# Reviewing a minibinder against an archaeal acetyltransferase

The site on this archaeal acetyltransferase posed a mixed chemical problem. Its glycine-rich loops and short strand exposed backbone groups that needed hydrogen-bond partners, while its helices presented aromatic and aliphatic side chains among charged ones. A binder had to cover the greasy surfaces without stranding the polar groups beside them.

Target sequence: MRSDSRFKNKGHRTKGKIDIGCDVWVGADSTILGGVNVGHGAIIGADSVVTKDVEPYSIVAGNPAKHIKYRFSEKIRNQLLELKWWEWDEEKIERNKKFFSTDLREVDDVYSLIR

Starting binder, 93 residues: QDQELIFRVGGLFLLRVKVDENGEYALSQSPVPTSDESPESVEELKREIREEYEEAKERIRRYSLLDESQKRSVLRLLRSLVRFILIFLILQQ

Predicted complex (target, then binder):
């Protein structure tokens, strides 16, 4: 379909807003259409076209993008959404480097890492 | 007609805002092509990113093909990308 750039409009999304959360990764050559909300922590695979809302911490890919899996357990996802680390000031980020460097797939409780 | 805004974010990503003649819009993000230029220091890179961010905000605010809700959404994405890069730099110190 498309190799890298030009994009035929396939949806009915006009004049919609895009709401992209924090900690979102968008893979190369991917597009998020208007009117789509992308939840915090979502990952969008390369060469994807996101035509529908993406849940927090979901990994999606394809054209149209479809849910593949969640990044973390439901407990951890909910804790991250409560924690809202993306609102921390620089000082709090610096004292919590361990939180940012820890593999949260192997943690049972995010709050045990927070200083 | 299709129009496009392109922002360079921290030397790492290009953020594109595409708007067609019917007012439909999309955001896309891709890595920056390979470059042999690099900043002299982490502090210089942070300063460049903050300058890029302020300029990008003003360009978005003036962009007549987006309505105010769309501008807020693009600004939110831009802020998230900039904040992500700044956190990455903090963690590398």
């Amino acid at each position: 379909m498309r190799s890298d750039s030009r994009f035929k409009n396939k949806g009915h999304r006009t004049k919609g807003k895009i709401d992209i959360g924090c900690d979102v990764w968008v893979g190369a050559d991917s597009t998020i259409l208007g009117g789509v909300n992308v939840g915090h922590g979502a990952i969008i695979g390369a060469d994807s076209v996101v035509t529908k809302d993406v849940e927090p911490y979901s990994i999606v890919a394809g054209n149209p993008a479809k849910h593949i899996k969640y990044r973390f357990s439901e407990k951890i996802r909910n804790q991250l959404l409560e924690l809202k680390w993306w609102e921390w000031d620089e000082e709090k980020i610096e004292r919590n480097k361990k939180f940012f460097s820890t593999d949260l797939r192997e943690v049972d409780d995010v709050y045990s890492l927070i200083r | 007609q299709d129009q496009e805004l392109i922002f360079r974010v921290g030397g790492l990503f290009l953020l594109r805002v595409k708007v067609d003649e019917n007012g439909e819009y999309a955001l896309s993000q891709s890595p920056v092509p390979t470059s042999d230029e690099s900043p002299e220091s982490v502090e210089e890179l942070k300063r460049e990113i903050r300058e890029e961010y302020e300029e990008a905000k003003e360009r978005i605010r003036r962009y007549s093909l987006l309505d105010e809700s769309q501008k807020r959404s693009v600004l939110r994405l831009l802020r998230s990308l900039v904040r992500f890069i700044l956190i990455f730099l903090i963690l590398q110190q």

Every structure and outcome described here came from computational prediction, not from measurement.

In the starting model, the binder's third strand paired with the target's backbone at I32 and G34. Its second helix ran from the target loop around I18 to a hydrophobic patch formed by target W85, I93 and F100. Each round made substitutions in the running best and was judged against it.

## Round 1: L to I at position 27 and V to I at position 42

With I at both positions, computed binding stayed about level. Binder I27, in the third strand, touched target I18 and paired with the backbone of target I32 just as L27 had. Position 42, in the first helix, had no lasting contact with the target in either form. The starting design remained the running best.

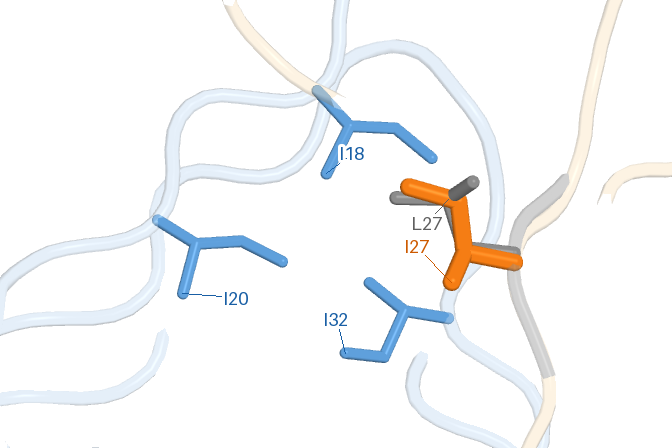
L to I at position 27 near target I18, I20 and I32, with the old side chain gray, the new one orange and target residues blue. These views use one predicted model apiece and draw its polar contacts as dashes; the description keeps to bonds found in a majority of the models.

## Round 2: E to V at position 24

Placing V here made a better predicted binder. In the third strand, E24 had rested against target T14, whereas V24 packed against target I18 and formed a backbone hydrogen bond with target G16. V favors strands and carries no charge, which probably suited this hydrophobic neighbor.

Elsewhere, binder D67 gained a salt bridge to target K17, S73 bonded to the backbone of target I20, and L77 reached target V24, while contacts with target L33, A28 and W86 fell away. The substitution was kept.

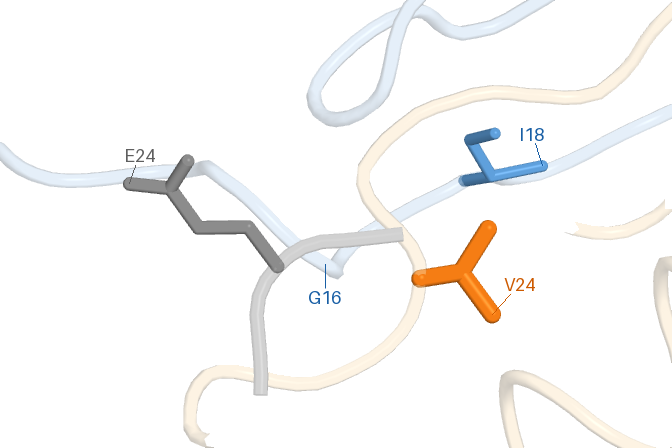
E to V at position 24 beside target G16 and I18, with the old binder overlaid on the new pose.

## Round 3: L to I at position 77

Computed binding went down with this change of isomer. From the second helix, L77 had covered target I20, V24 and V26, but I77 reached only I20. Binder contacts with target W25, G16 and I18 also disappeared, although R83 regained its bond to target W86. Branching closer to the backbone probably gave I the wrong shape for this surface, and L stayed.

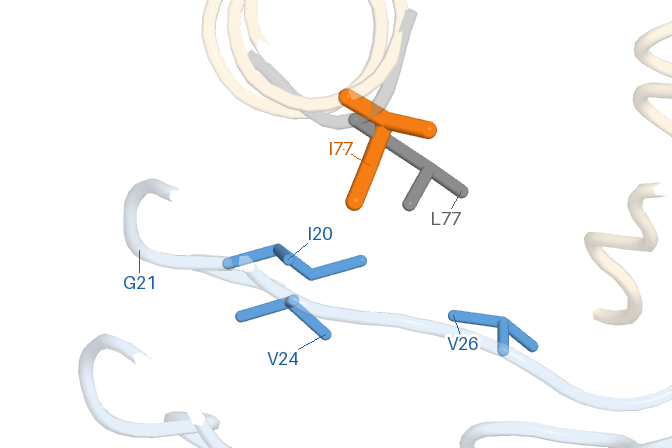
L to I at position 77 among target I20, G21, V24 and V26.

## Round 4: R to K at position 76 and R to L at position 83

Together, these second-helix substitutions raised computed binding. K76 preserved the salt bridge to target D19 and the packing against target G21 and C22. At position 83, a hydrogen bond to the backbone of target W88 gave way to L lying against target W86, while binder D67 lost its salt bridge. Nonpolar contact with the tryptophan was a plausible source of the gain, but neither change was tested alone. Both were carried forward.

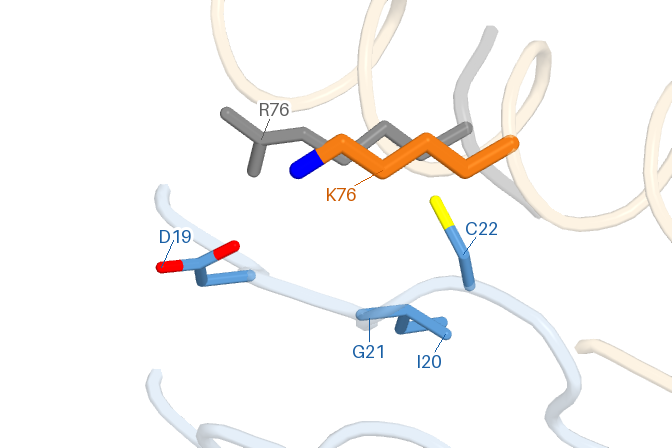
R to K at position 76 next to target D19, I20, G21 and C22.

## Round 5: S to T at position 80

The T variant was a better predicted binder and became the running best. Binder S80, in the second helix, had hydrogen-bonded to the backbone of target D23. T80 held that bond and also packed against target D23 and W25. Its extra methyl group apparently added surface contact at no cost to the hydroxyl's role.

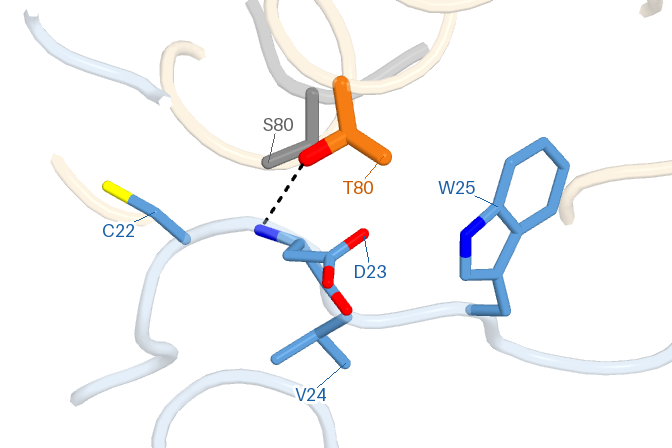
S to T at position 80 with target C22, D23, V24 and W25.

## Round 6: Q to A at position 29 and I to Q at position 87

Computed binding fell sharply with this pair, and it was discarded. Binder Q29, in the third strand, had packed against target V26 and hydrogen-bonded to its backbone. Binder I87, in the second helix, had sat on target W85, I93 and F100. The variant could not be placed reliably, so its contacts were unknown. Removing a polar side chain at one site and introducing one on a greasy patch could each have done harm.

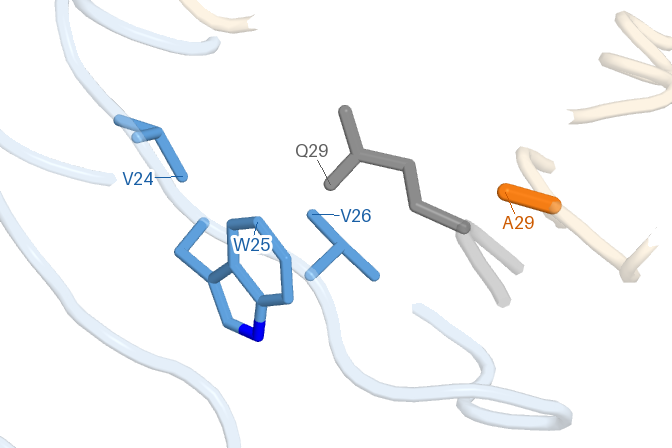
Q to A at position 29 near target V24, W25 and V26.

## Round 7: Q to E at position 29 and I to E at position 87

With E at both positions, the design was a far poorer predicted binder. No trustworthy complex emerged to compare with the old contacts at target V26 and the hydrophobic patch. A charged E side chain cannot donate a hydrogen bond as Q can, and it is costly to bury against aromatic rings. Either effect might have contributed, and neither substitution was kept.

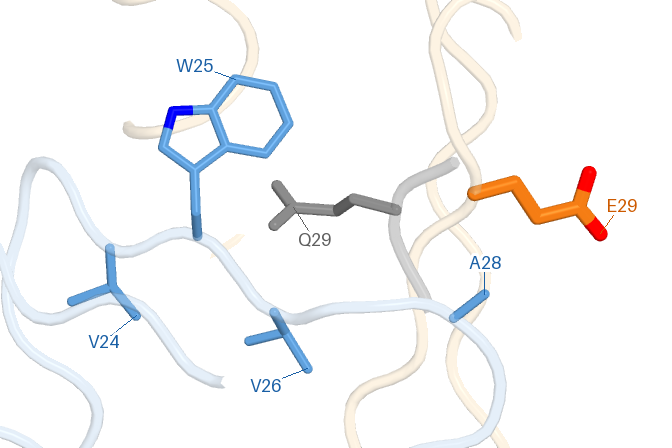
Q to E at position 29 beside target V24, W25, V26 and A28.

## Round 8: I to T at position 87

On its own, T at this position lowered computed binding. Binder T87 still touched target I93 and F100 but no longer reached W85, and a new contact between binder I90 and target I93 did not compensate. The patch seemed to favor a larger, fully nonpolar side chain, which also fitted the results with Q and E. I87 was retained.

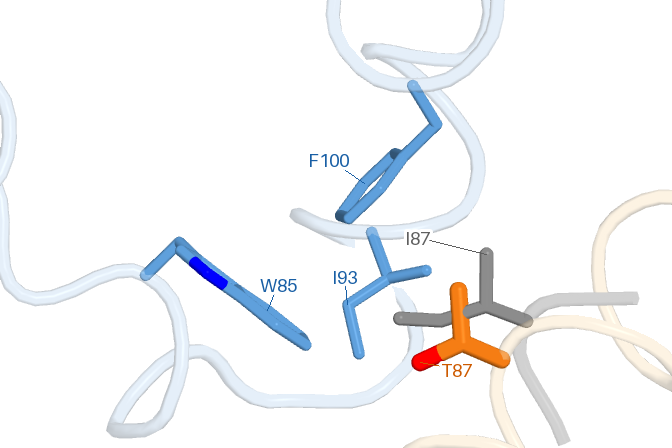
I to T at position 87 against target W85, I93 and F100.

## Round 9: S to D at position 30

Introducing D left computed binding essentially unchanged. This third-strand residue only grazed target A28 in either form, so the added charge probably had little to interact with. Binder Y25 picked up contact with target I32, but the running best stood.

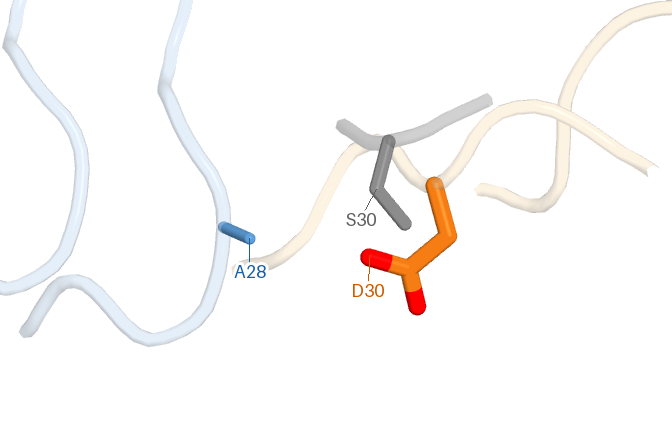
S to D at position 30 near target A28.

## Round 10: Q to S at position 29 and K to E at position 76

This combination gave a much poorer predicted binder and was dropped. Binder Q29 had gripped target V26, and K76 had lain over target G21 and C22, but the variant found no dependable binding mode. E76 would have brought a negative charge near target D19, the earlier salt-bridge partner of this position. Repulsion was thus a reasonable suspect, though it could not be separated from the shortening at position 29.

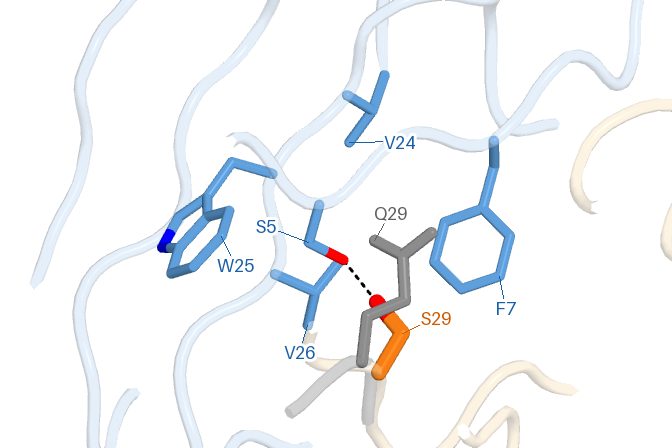
Q to S at position 29 with target S5, F7, V24, W25 and V26.

## Round 11: D to W at position 67

This single substitution sent computed binding steeply down. Binder D67 sat in a loop and merely brushed target G16, while the W variant had no reliably predicted position on the target. So faint a contact did not explain the loss. The large ring may have crowded the target loop or disturbed the binder's own, and D was kept.

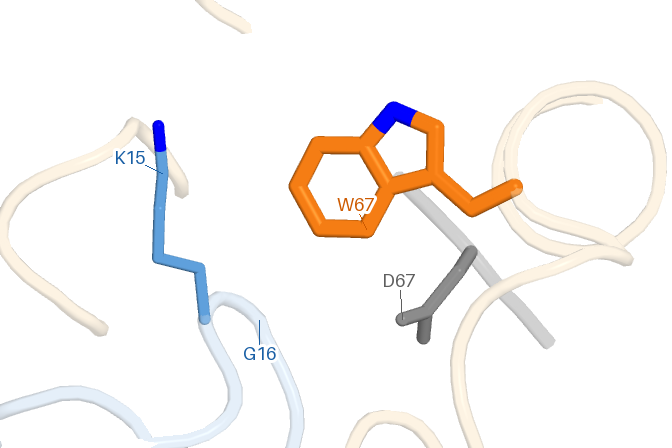
D to W at position 67 near target K15 and G16, with the variant overlaid on the earlier design's pose.

## Round 12: L to S at position 27 and R to K at position 50

Computed binding declined with these two changes. By this stage, binder L27 paired with the backbone of target S30 and packed against target I32. S27 lost both interactions and touched target A28 instead, while its strand neighbors made new contacts. In the first helix, K50 preserved the salt bridge that R50 had made with target E90.

Loss of hydrophobic bulk at position 27 was the likelier cause, consistent with I having been tolerated there, but it was not isolated. The pair was not carried forward.

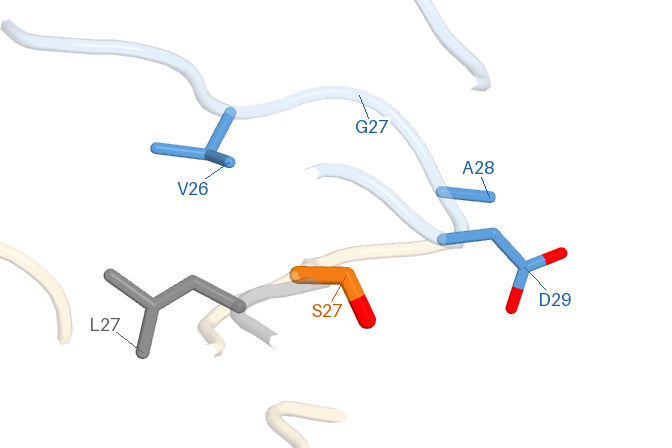
L to S at position 27 beside target V26, G27, A28 and D29, with the old binder overlaid on the new pose.

## Round 13: Q to I at position 29 and L to F at position 77

The doubly substituted design was a far poorer predicted binder and was set aside. Binder Q29 had bonded to target V26 and L77 had packed against target I20 and V24, but no credible complex was obtained for the variant. I29 offered no side-chain hydrogen bond, and F77 put a rigid ring where even an isomer of L had fared worse. The share of each remained unknown.

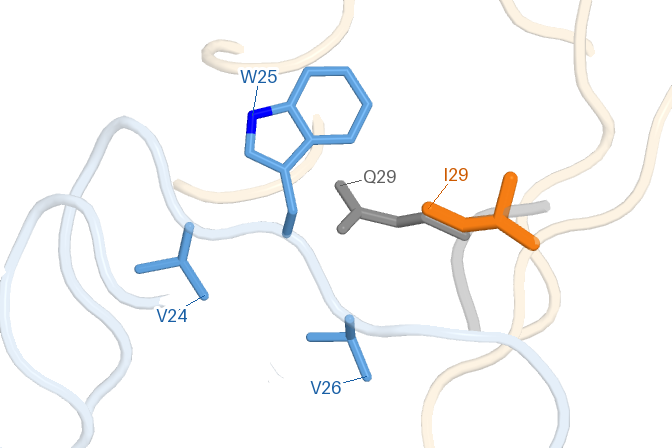
Q to I at position 29 near target V24, W25 and V26, with the variant overlaid on the earlier design's pose.

## Round 14: Y to M at position 25

Computed binding went up with M, which joined the running best. In the third strand, Y25 had hydrogen-bonded to the backbone of target G16 and packed against target I18 and G34. M25 kept only the I18 contact and the backbone pairing with target I32.

Binder L27, however, gained packing against target V26 and a backbone bond with target D29. Binder I90 took over from I87 on target I93, and F13 left target W25. The slimmer, flexible side chain may have let the strand settle more closely.

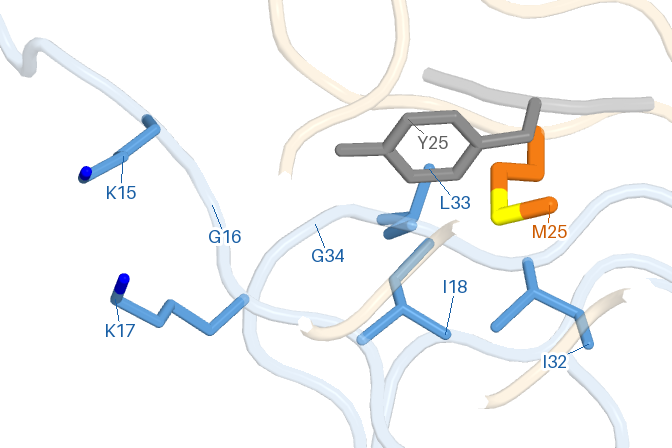
Y to M at position 25 among target K15, G16, K17, I18, I32, L33 and G34.

## Round 15: M to L at position 25 and S to I at position 28

These third-strand substitutions made a poorer predicted binder. L25 reproduced the contacts of M25, while position 28 moved from target A28 to D29. Binder L27 lost its hold on target D29 and I32, and Q29 lost a hydrogen bond to target V26, despite new contacts elsewhere with target K17, I18 and W25. One or both branched side chains may have unseated the strand, and neither was kept.

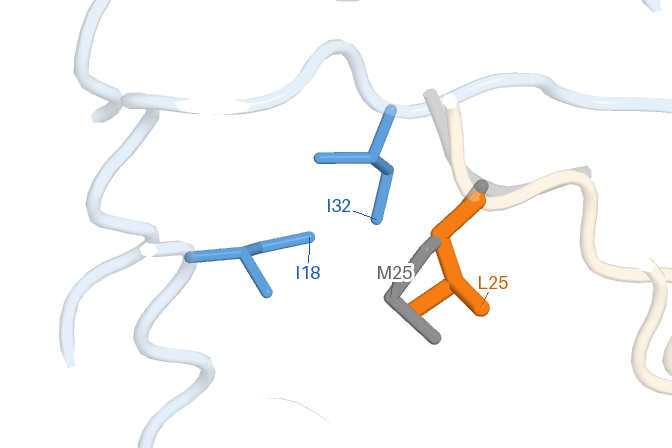
M to L at position 25 with target I18 and I32.

## Round 16: Q to T at position 29 and S to N at position 73

The pair raised computed binding and was adopted. Binder T29 still hydrogen-bonded to the backbone of target V26, although the backbone-to-backbone pairing there was lost. In the second helix, N73 matched S73 by bonding to the backbone of target I18 and I20 and packing against I20.

Binder M25 and K76 gained contacts with target I20, and F13 returned to target W25, while contacts with target I18, V24 and I93 were lost elsewhere. Closer engagement around I20 may have helped, but neither substitution could be credited alone.

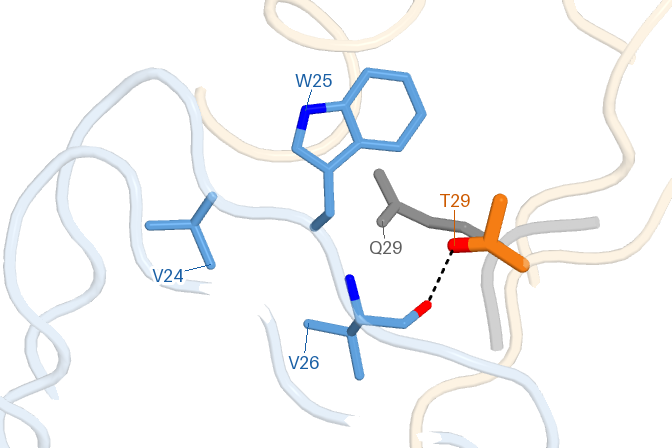
Q to T at position 29 near target V24, W25 and V26.

## The resulting design and what the target favored

The design from round 16 was the best overall, a far better predicted binder than the start, with a confidently modelled interface. It carried the substituted residues V24, M25, T29, N73, K76, T80 and L83.

Final sequence: QDQELIFRVGGLFLLRVKVDENGVMALSTSPVPTSDESPESVEELKREIREEYEEAKERIRRYSLLDESQKRNVLKLLRTLVLFILIFLILQQ

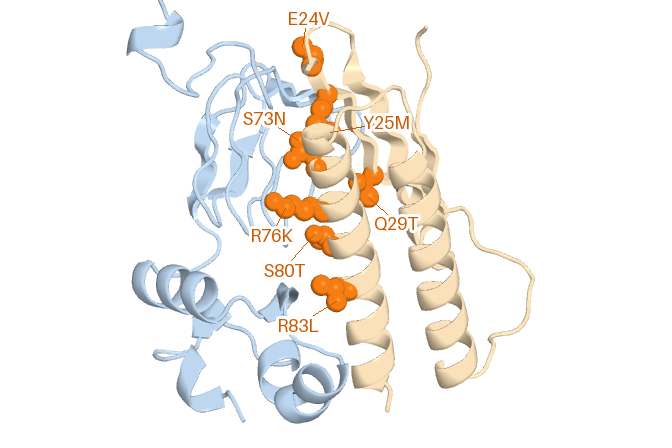
The whole final complex, with the target pale blue, the binder pale orange and side chains that differ from the start shown as orange spheres.

Along the binder's third strand, the predictions favored backbone pairing with target D29, S30 and I32, supported by nonpolar side chains: V at position 24, M at 25 and a residue the size of L at 27. Position 29 worked with Q or T, both of which bonded to target V26. Variants with A, E, S or I there fared much worse, but each carried a second substitution.

Along the second helix, the predictions favored hydrogen-bond donors facing the target's loop backbone, with N or S at position 73 and T at 80. A positive residue at 76 complemented target D19. Hydrophobic contact came from binder L77 on target I20, F13, L81 and F84 on W25, L83 on W86, I87 on W85, I93 and F100, and L91 on F100. Binder K46 and R50 added salt bridges to target E90, with K46 also reaching E94.

The clearest things to avoid, each shown by a single substitution, were a smaller polar residue at position 87, I in place of L at 77, and W at loop position 67. Paired substitutions also argued, less firmly, against a negative charge at 76 and a small polar residue at 27.